Q: What are the two sequences?

A: The target is a bacterial VOC family protein: MYKSFGIHVKVKNIEKSYTFYKKLGFREIFAYGKKSFLTKLEKKTPKVDEKYNGVTFQLGDTKFEIADGHLAVKPETFKKKILSSKISAMIFVESVEDILKICKKNSIKVSVPIKEYHWGTKELVLKDPDGFVLVFIENI

The starting binder is a nanobody, numbered sequentially rather than by an antibody scheme: QVQLQESGGGLVQPGGSLRLSCAASGTDVSINVMGWYRQAPGKERELVASIYGPSYINYAESVEGRFTISRDNVKNTLYLQMNSLKPEDTAMYYCRDFDRDSWGQGTQVTVSS

Backbone model:
Amino acid sequence: MYKSFGIHVKVKNIEKSYTFYKKLGFREIFAYGKKSFLTKLEKKTPKVDEKYNGVTFQLGDTKFEIADGHLAVKPETFKKKILSSKISAMIFVESVEDILKICKKNSIKVSVPIKEYHWGTKELVLKDPDGFVLVFIENI
Amino acid sequence: QVQLQESGGGLVQPGGSLRLSCAASGTDVSINVMGWYRQAPGKERELVASIYGPSYINYAESVEGRFTISRDNVKNTLYLQMNSLKPEDTAMYYCRDFDRDSWGQGTQVTVSS
Repeated sequence: MYKSFGIHVKVKNIEKSYTFYKKLGFREIFAYGKKSFLTKLEKKTPKVDEKYNGVTFQLGDTKFEIADGHLAVKPETFKKKILSSKISAMIFVESVEDILKICKKNSIKVSVPIKEYHWGTKELVLKDPDGFVLVFIENI
Repeated sequence: QVQLQESGGGLVQPGGSLRLSCAASGTDVSINVMGWYRQAPGKERELVASIYGPSYINYAESVEGRFTISRDNVKNTLYLQMNSLKPEDTAMYYCRDFDRDSWGQGTQVTVSS
């Protein structure tokens, strides 16, 4: 039986990706890496020293982690951009208009503007710095 | 519902030891980022120790070498072993589940001669 679900996103530039997700209001709960990276995070966040940098965010019941390396993964995998939208994250929110306001305030590019769909949602699409597709969804 | 119940606090002399427990329900200490905070009178809560997975453990500089965080995944319980206690360790100690952003009610630790 499954206990939980989470996403691990491989990123090229951990600082750039951290800033992107923090601007979107993702709540950081844990981090690891080099002191040069860790000192840039919230002081309250639990931190451990490690070879590669990573930050775990919590979205509802789901862990959303970004990392710039992993012992079981070849380094070049982290440097490649995501060129297709075959995989996307569905992120249910109270208001896609609030997400759009965040994007405007922080100069975050919107990939697909807010659109209402016949199945009863409003949706807003972003791409993270590595091209990972984020679909923000509000039930109407 | 997440419930975190701390126990094991009390009055102890300087140099003594205490073991705090945090029994958790409605959550899973083996998966979540877990930690202990403390709050002395008139001060803000401060992170004392955290544990995530089998090996990611962090300590505040002021307690490193004296305190040990651990857990029992079968009992779903978080522990804080506190050795070589000092008067400045006097505080209310709180268990936290970071994933759920949930806190226990706290257990008082008083270090006094």

Q: Where do they meet?

A: The site includes the target's strand residues I29, F30, V48, Q58 and K63, and loop residues R27, K44 and P46. All structures and changes in binding described here are computed, not measured.

Q: What does F98L do in the binder's CDR3?

A: F98 packs against the target's I29 and P46, with a backbone hydrogen bond to R27. The variant is predicted to bind better, and the edit is kept. Leucine preserves those contacts, while binder V33 reaches P46 and binder Y37 hydrogen-bonds to K44's backbone, though binder I31 loses a backbone bond to K63. The smaller side chain may let its neighbors settle closer.

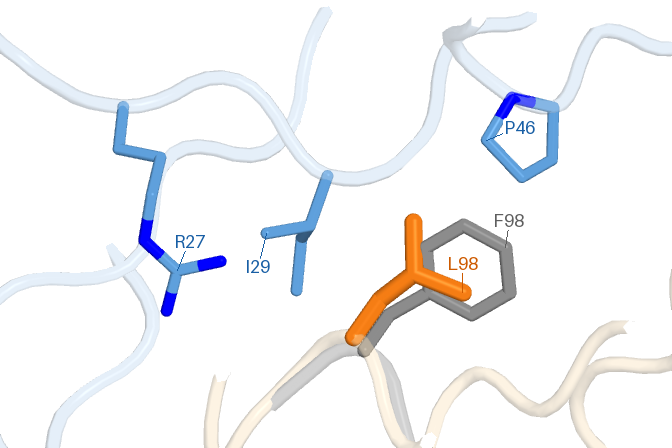
F98L beside target R27, I29 and P46, with the old side chain gray, the new one orange and the target's residues blue. Throughout, dashed lines are the polar contacts of just the one model drawn; some don't hold up in repeat predictions, and the text doesn't count them.

Q: What about I31F in CDR1 with Y52D in CDR2?

A: I31 rests on the target's K3, and Y52 on F30 and K63. The calculation strongly disfavors the pair and yields no reliable binding arrangement. Putting a charge against F30 could be costly, but the edits cannot be separated.

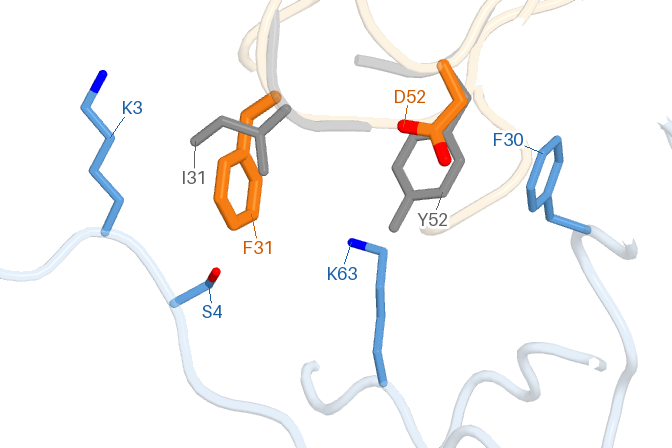
I31F and Y52D laid onto the earlier design's pose, near target K3, F30 and K63.

Q: And L98R with D101E, both in CDR3?

A: L98 sits against the target's I29 and P46, and D101 against R27. This variant underperforms in silico. R98 adds hydrogen bonds to the backbone of E28 and I29, and E101 forms a salt bridge with R27, but binder V33 loses P46. Possibly the new bonds do not repay placing a charge among nonpolar groups.

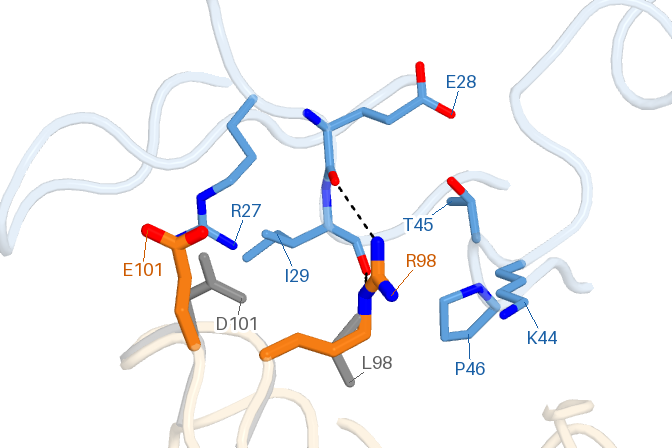
L98R and D101E with target R27, E28, I29 and P46.

Q: How does D28H fare in CDR1?

A: In the best design so far, D28 only grazes the target's K3. Predicted binding is essentially unchanged, so D28 stays. Histidine finds no lasting contact, suggesting this position contributes little.

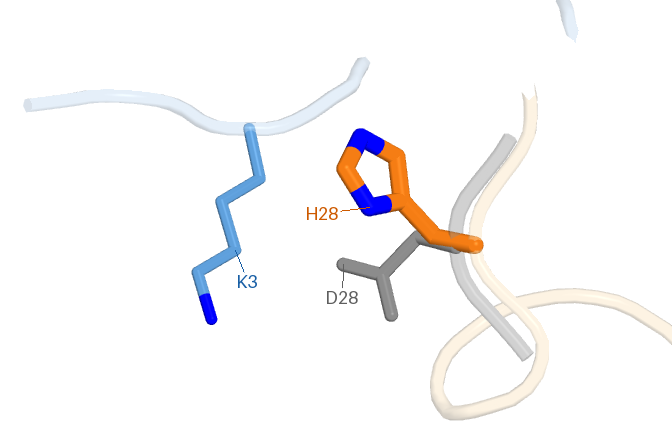
D28H near target K3.

Q: What happens with Y52W and Y56R in CDR2?

A: Y52 lies against the target's F30 and K63, and Y56 against F30, V48 and E50. The pair outperforms the best design so far in silico and is carried forward. W52 keeps both partners, R56 touches only F30, and binder V33 loses P46. Tryptophan's broader ring may cover the surface better, though neither edit can be credited alone.

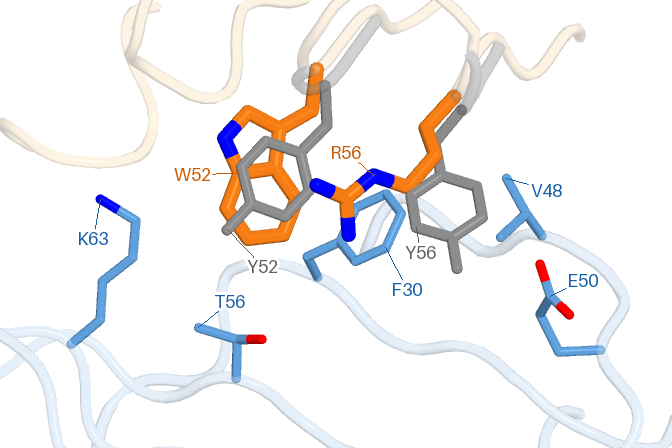
Y52W and Y56R with target F30, V48, E50 and K63.

Q: What about D99S in CDR3?

A: D99 forms a salt bridge with the target's K63, packs on Q58 and makes a backbone hydrogen bond to R27. The variant is predicted to bind far worse. Serine retains only the backbone bond. New contacts elsewhere, including binder N32 to K63, apparently cannot replace the lost charge pair and packing.

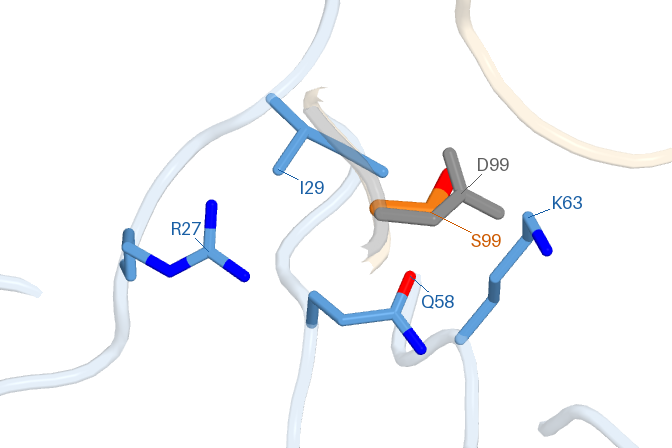
D99S with target R27, Q58 and K63.

Q: And I57V with N58H in CDR2?

A: I57 brushes the target's V48, and N58 leans on K47. The calculation disfavors this variant. V57 still brushes V48, H58 adds a hydrogen bond to K47's backbone, and binder R100 pairs with D61. These contacts do not explain the decline.

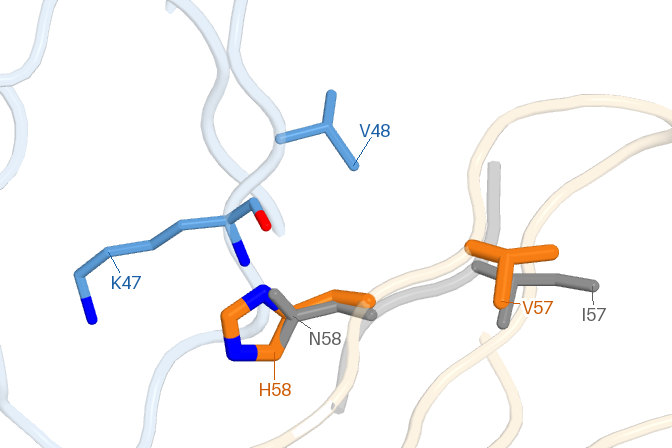
I57V and N58H beside target K47 and V48.

Q: What does R100N do in CDR3?

A: R100 makes only glancing contact with the target's R27. The variant performs about the same in silico and is not kept. Asparagine is equally peripheral, so charge here seems to matter little.

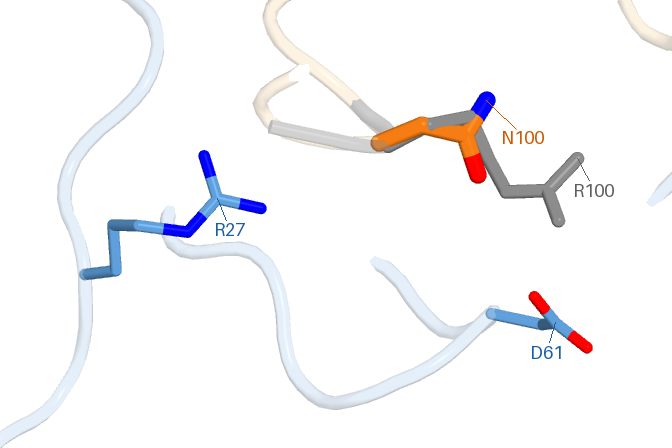
R100N near target R27 and D61.

Q: How about V33M in CDR1 with N58W in CDR2?

A: V33 nestles against the target's I29 and F30, while N58 touches K47. Predicted binding is far worse, and the complex cannot be placed with confidence. Both replacements are larger, so crowding is plausible, but either could be responsible.

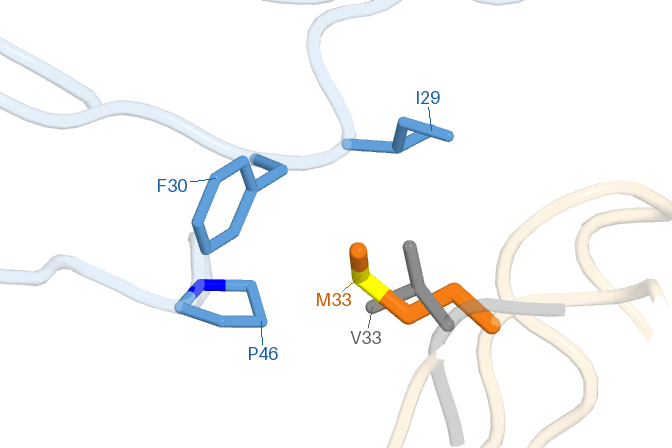
V33M with target I29, F30 and P46.

Q: And N58P with R96Y in CDR3?

A: N58 touches the target's K47, and R96 sits near R27, another positive charge. The calculation favors this variant, which becomes the best design so far. P58 packs against F30, P46, K47 and V48, while Y96 lightly touches R27 and K44. Proline's compact nonpolar ring may suit that patch, and removing the arginine may relieve repulsion. Their shares are unknown.

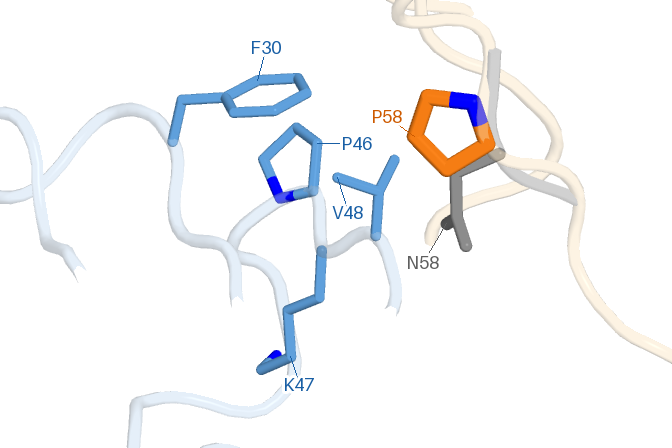
N58P with target F30, P46, K47 and V48.

Q: What about V33P with D101N?

A: V33 packs on the target's I29 and F30, and D101 now forms a salt bridge with R27. The pair underperforms badly in silico. P33 loses both partners and only grazes K63, while N101 touches R27 without the charge pair. Either loss could matter.

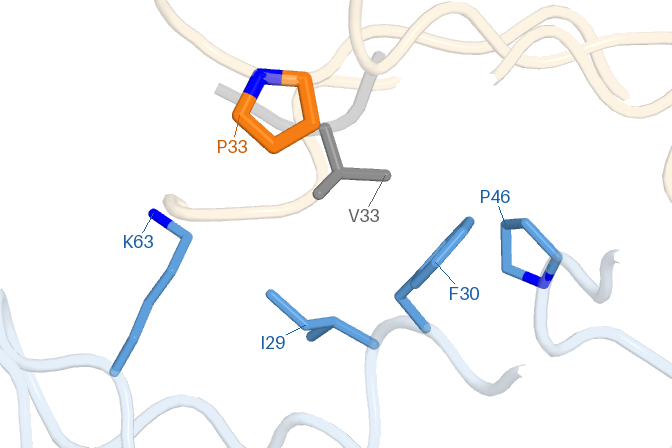
V33P with target I29, F30, P46 and K63.

Q: How does Y96L fare?

A: Y96 skims the target's R27 and K44. The calculation shows no real preference, so tyrosine stays. Leucine makes no persistent contact, implying that the aromatic ring adds little.

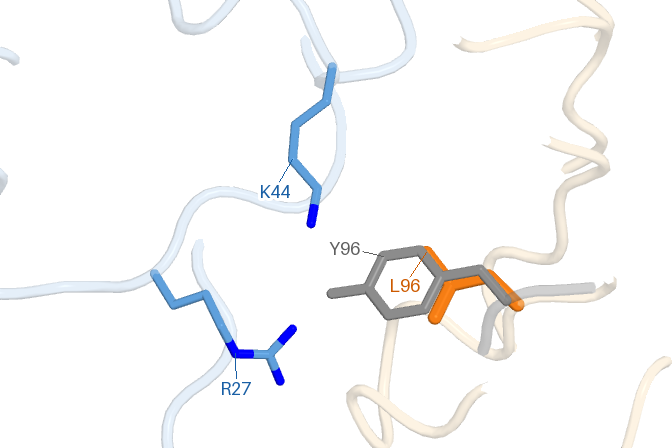
Y96L near target R27 and K44.

Q: And S50T in CDR2 with D101N?

A: S50 touches the target's P46, and D101 pairs with R27. This variant is predicted to bind worse. T50 adds contact with F30, but the salt bridge disappears again. Both variants carrying D101N decline, which suggests the charge helps without isolating its effect.

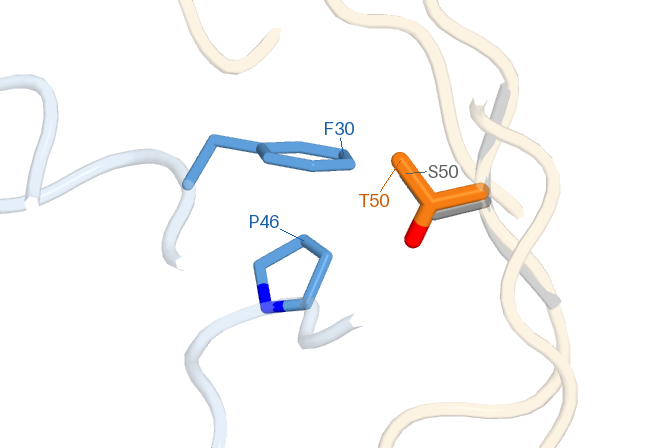
S50T beside target F30 and P46.

Q: What does D99M do?

A: D99 contacts the target's R27 and Q58 and pairs with K63. The edit is heavily disfavored by the calculation. Methionine keeps the backbone bond and packs on both Q58 and K63, so the missing negative charge is the likely cause.

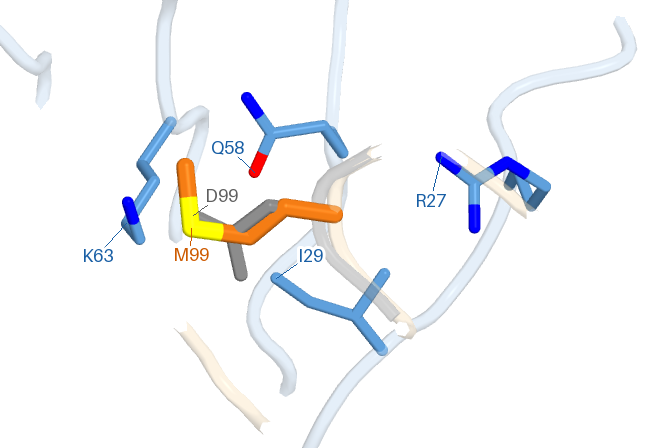
D99M with target R27, Q58 and K63.

Q: And D99L?

A: It replaces the same aspartate, the partner of the target's K63. Far weaker binding is predicted. Leucine, close to aspartate in shape, holds on to R27 and Q58 but loses K63. Serine, methionine and leucine all lack the charge, pointing to the salt bridge as what counts.

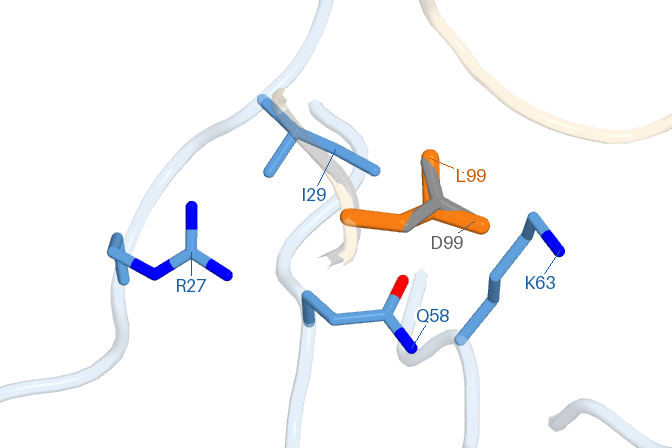
D99L with target R27, Q58 and K63.

Q: What about V33L?

A: V33 sits against the target's I29 and F30. The variant underperforms by a wide margin in silico. Leucine touches the same residues, so the contacts alone give no explanation. A tight fit to valine's short, branched shape would be consistent with this and with the methionine and proline variants.

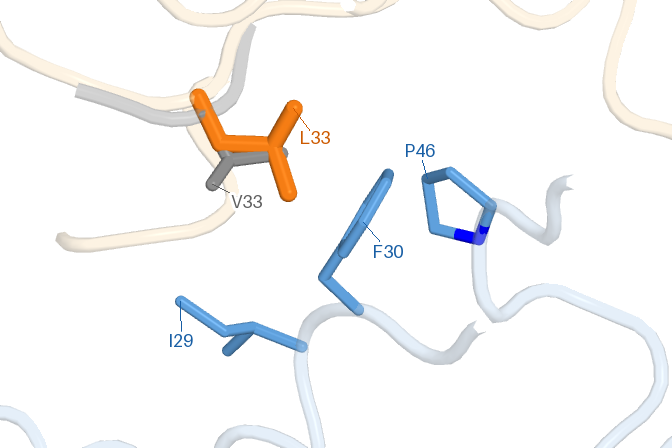
V33L with target I29, F30 and P46.

Q: Which design is best overall?

A: The one carrying Y52W, Y56R, N58P, R96Y and F98L. It is predicted to bind far better than the start, with a confidently modelled interface: QVQLQESGGGLVQPGGSLRLSCAASGTDVSINVMGWYRQAPGKERELVASIWGPSRIPYAESVEGRFTISRDNVKNTLYLQMNSLKPEDTAMYYCYDLDRDSWGQGTQVTVSS

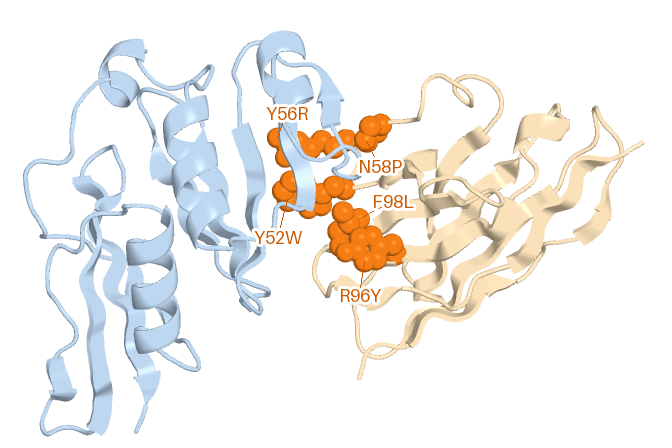
The final complex, target pale blue and binder pale orange, with side chains that differ from the start as orange spheres.

Q: What does this target want from a binder?

A: The predictions favor closely fitted nonpolar side chains over the target's I29, F30, P46 and V48. On the binder, that means valine at 33 and leucine at 98. Tryptophan at 52, arginine at 56 and proline at 58 also pack on F30, though each is supported only as part of a paired edit.

They also favor negative charges facing the target's basic residues: above all binder D99 against K63, and probably D101 against R27. Binder positions 28 and 100 appear tolerant, and 96 accepts either uncharged residue tried.

The changes to avoid are removing the charge at 99, enlarging 33 and, less certainly, putting aspartate at 52 or arginine at 98. Extra contacts alone do not ensure better predicted binding.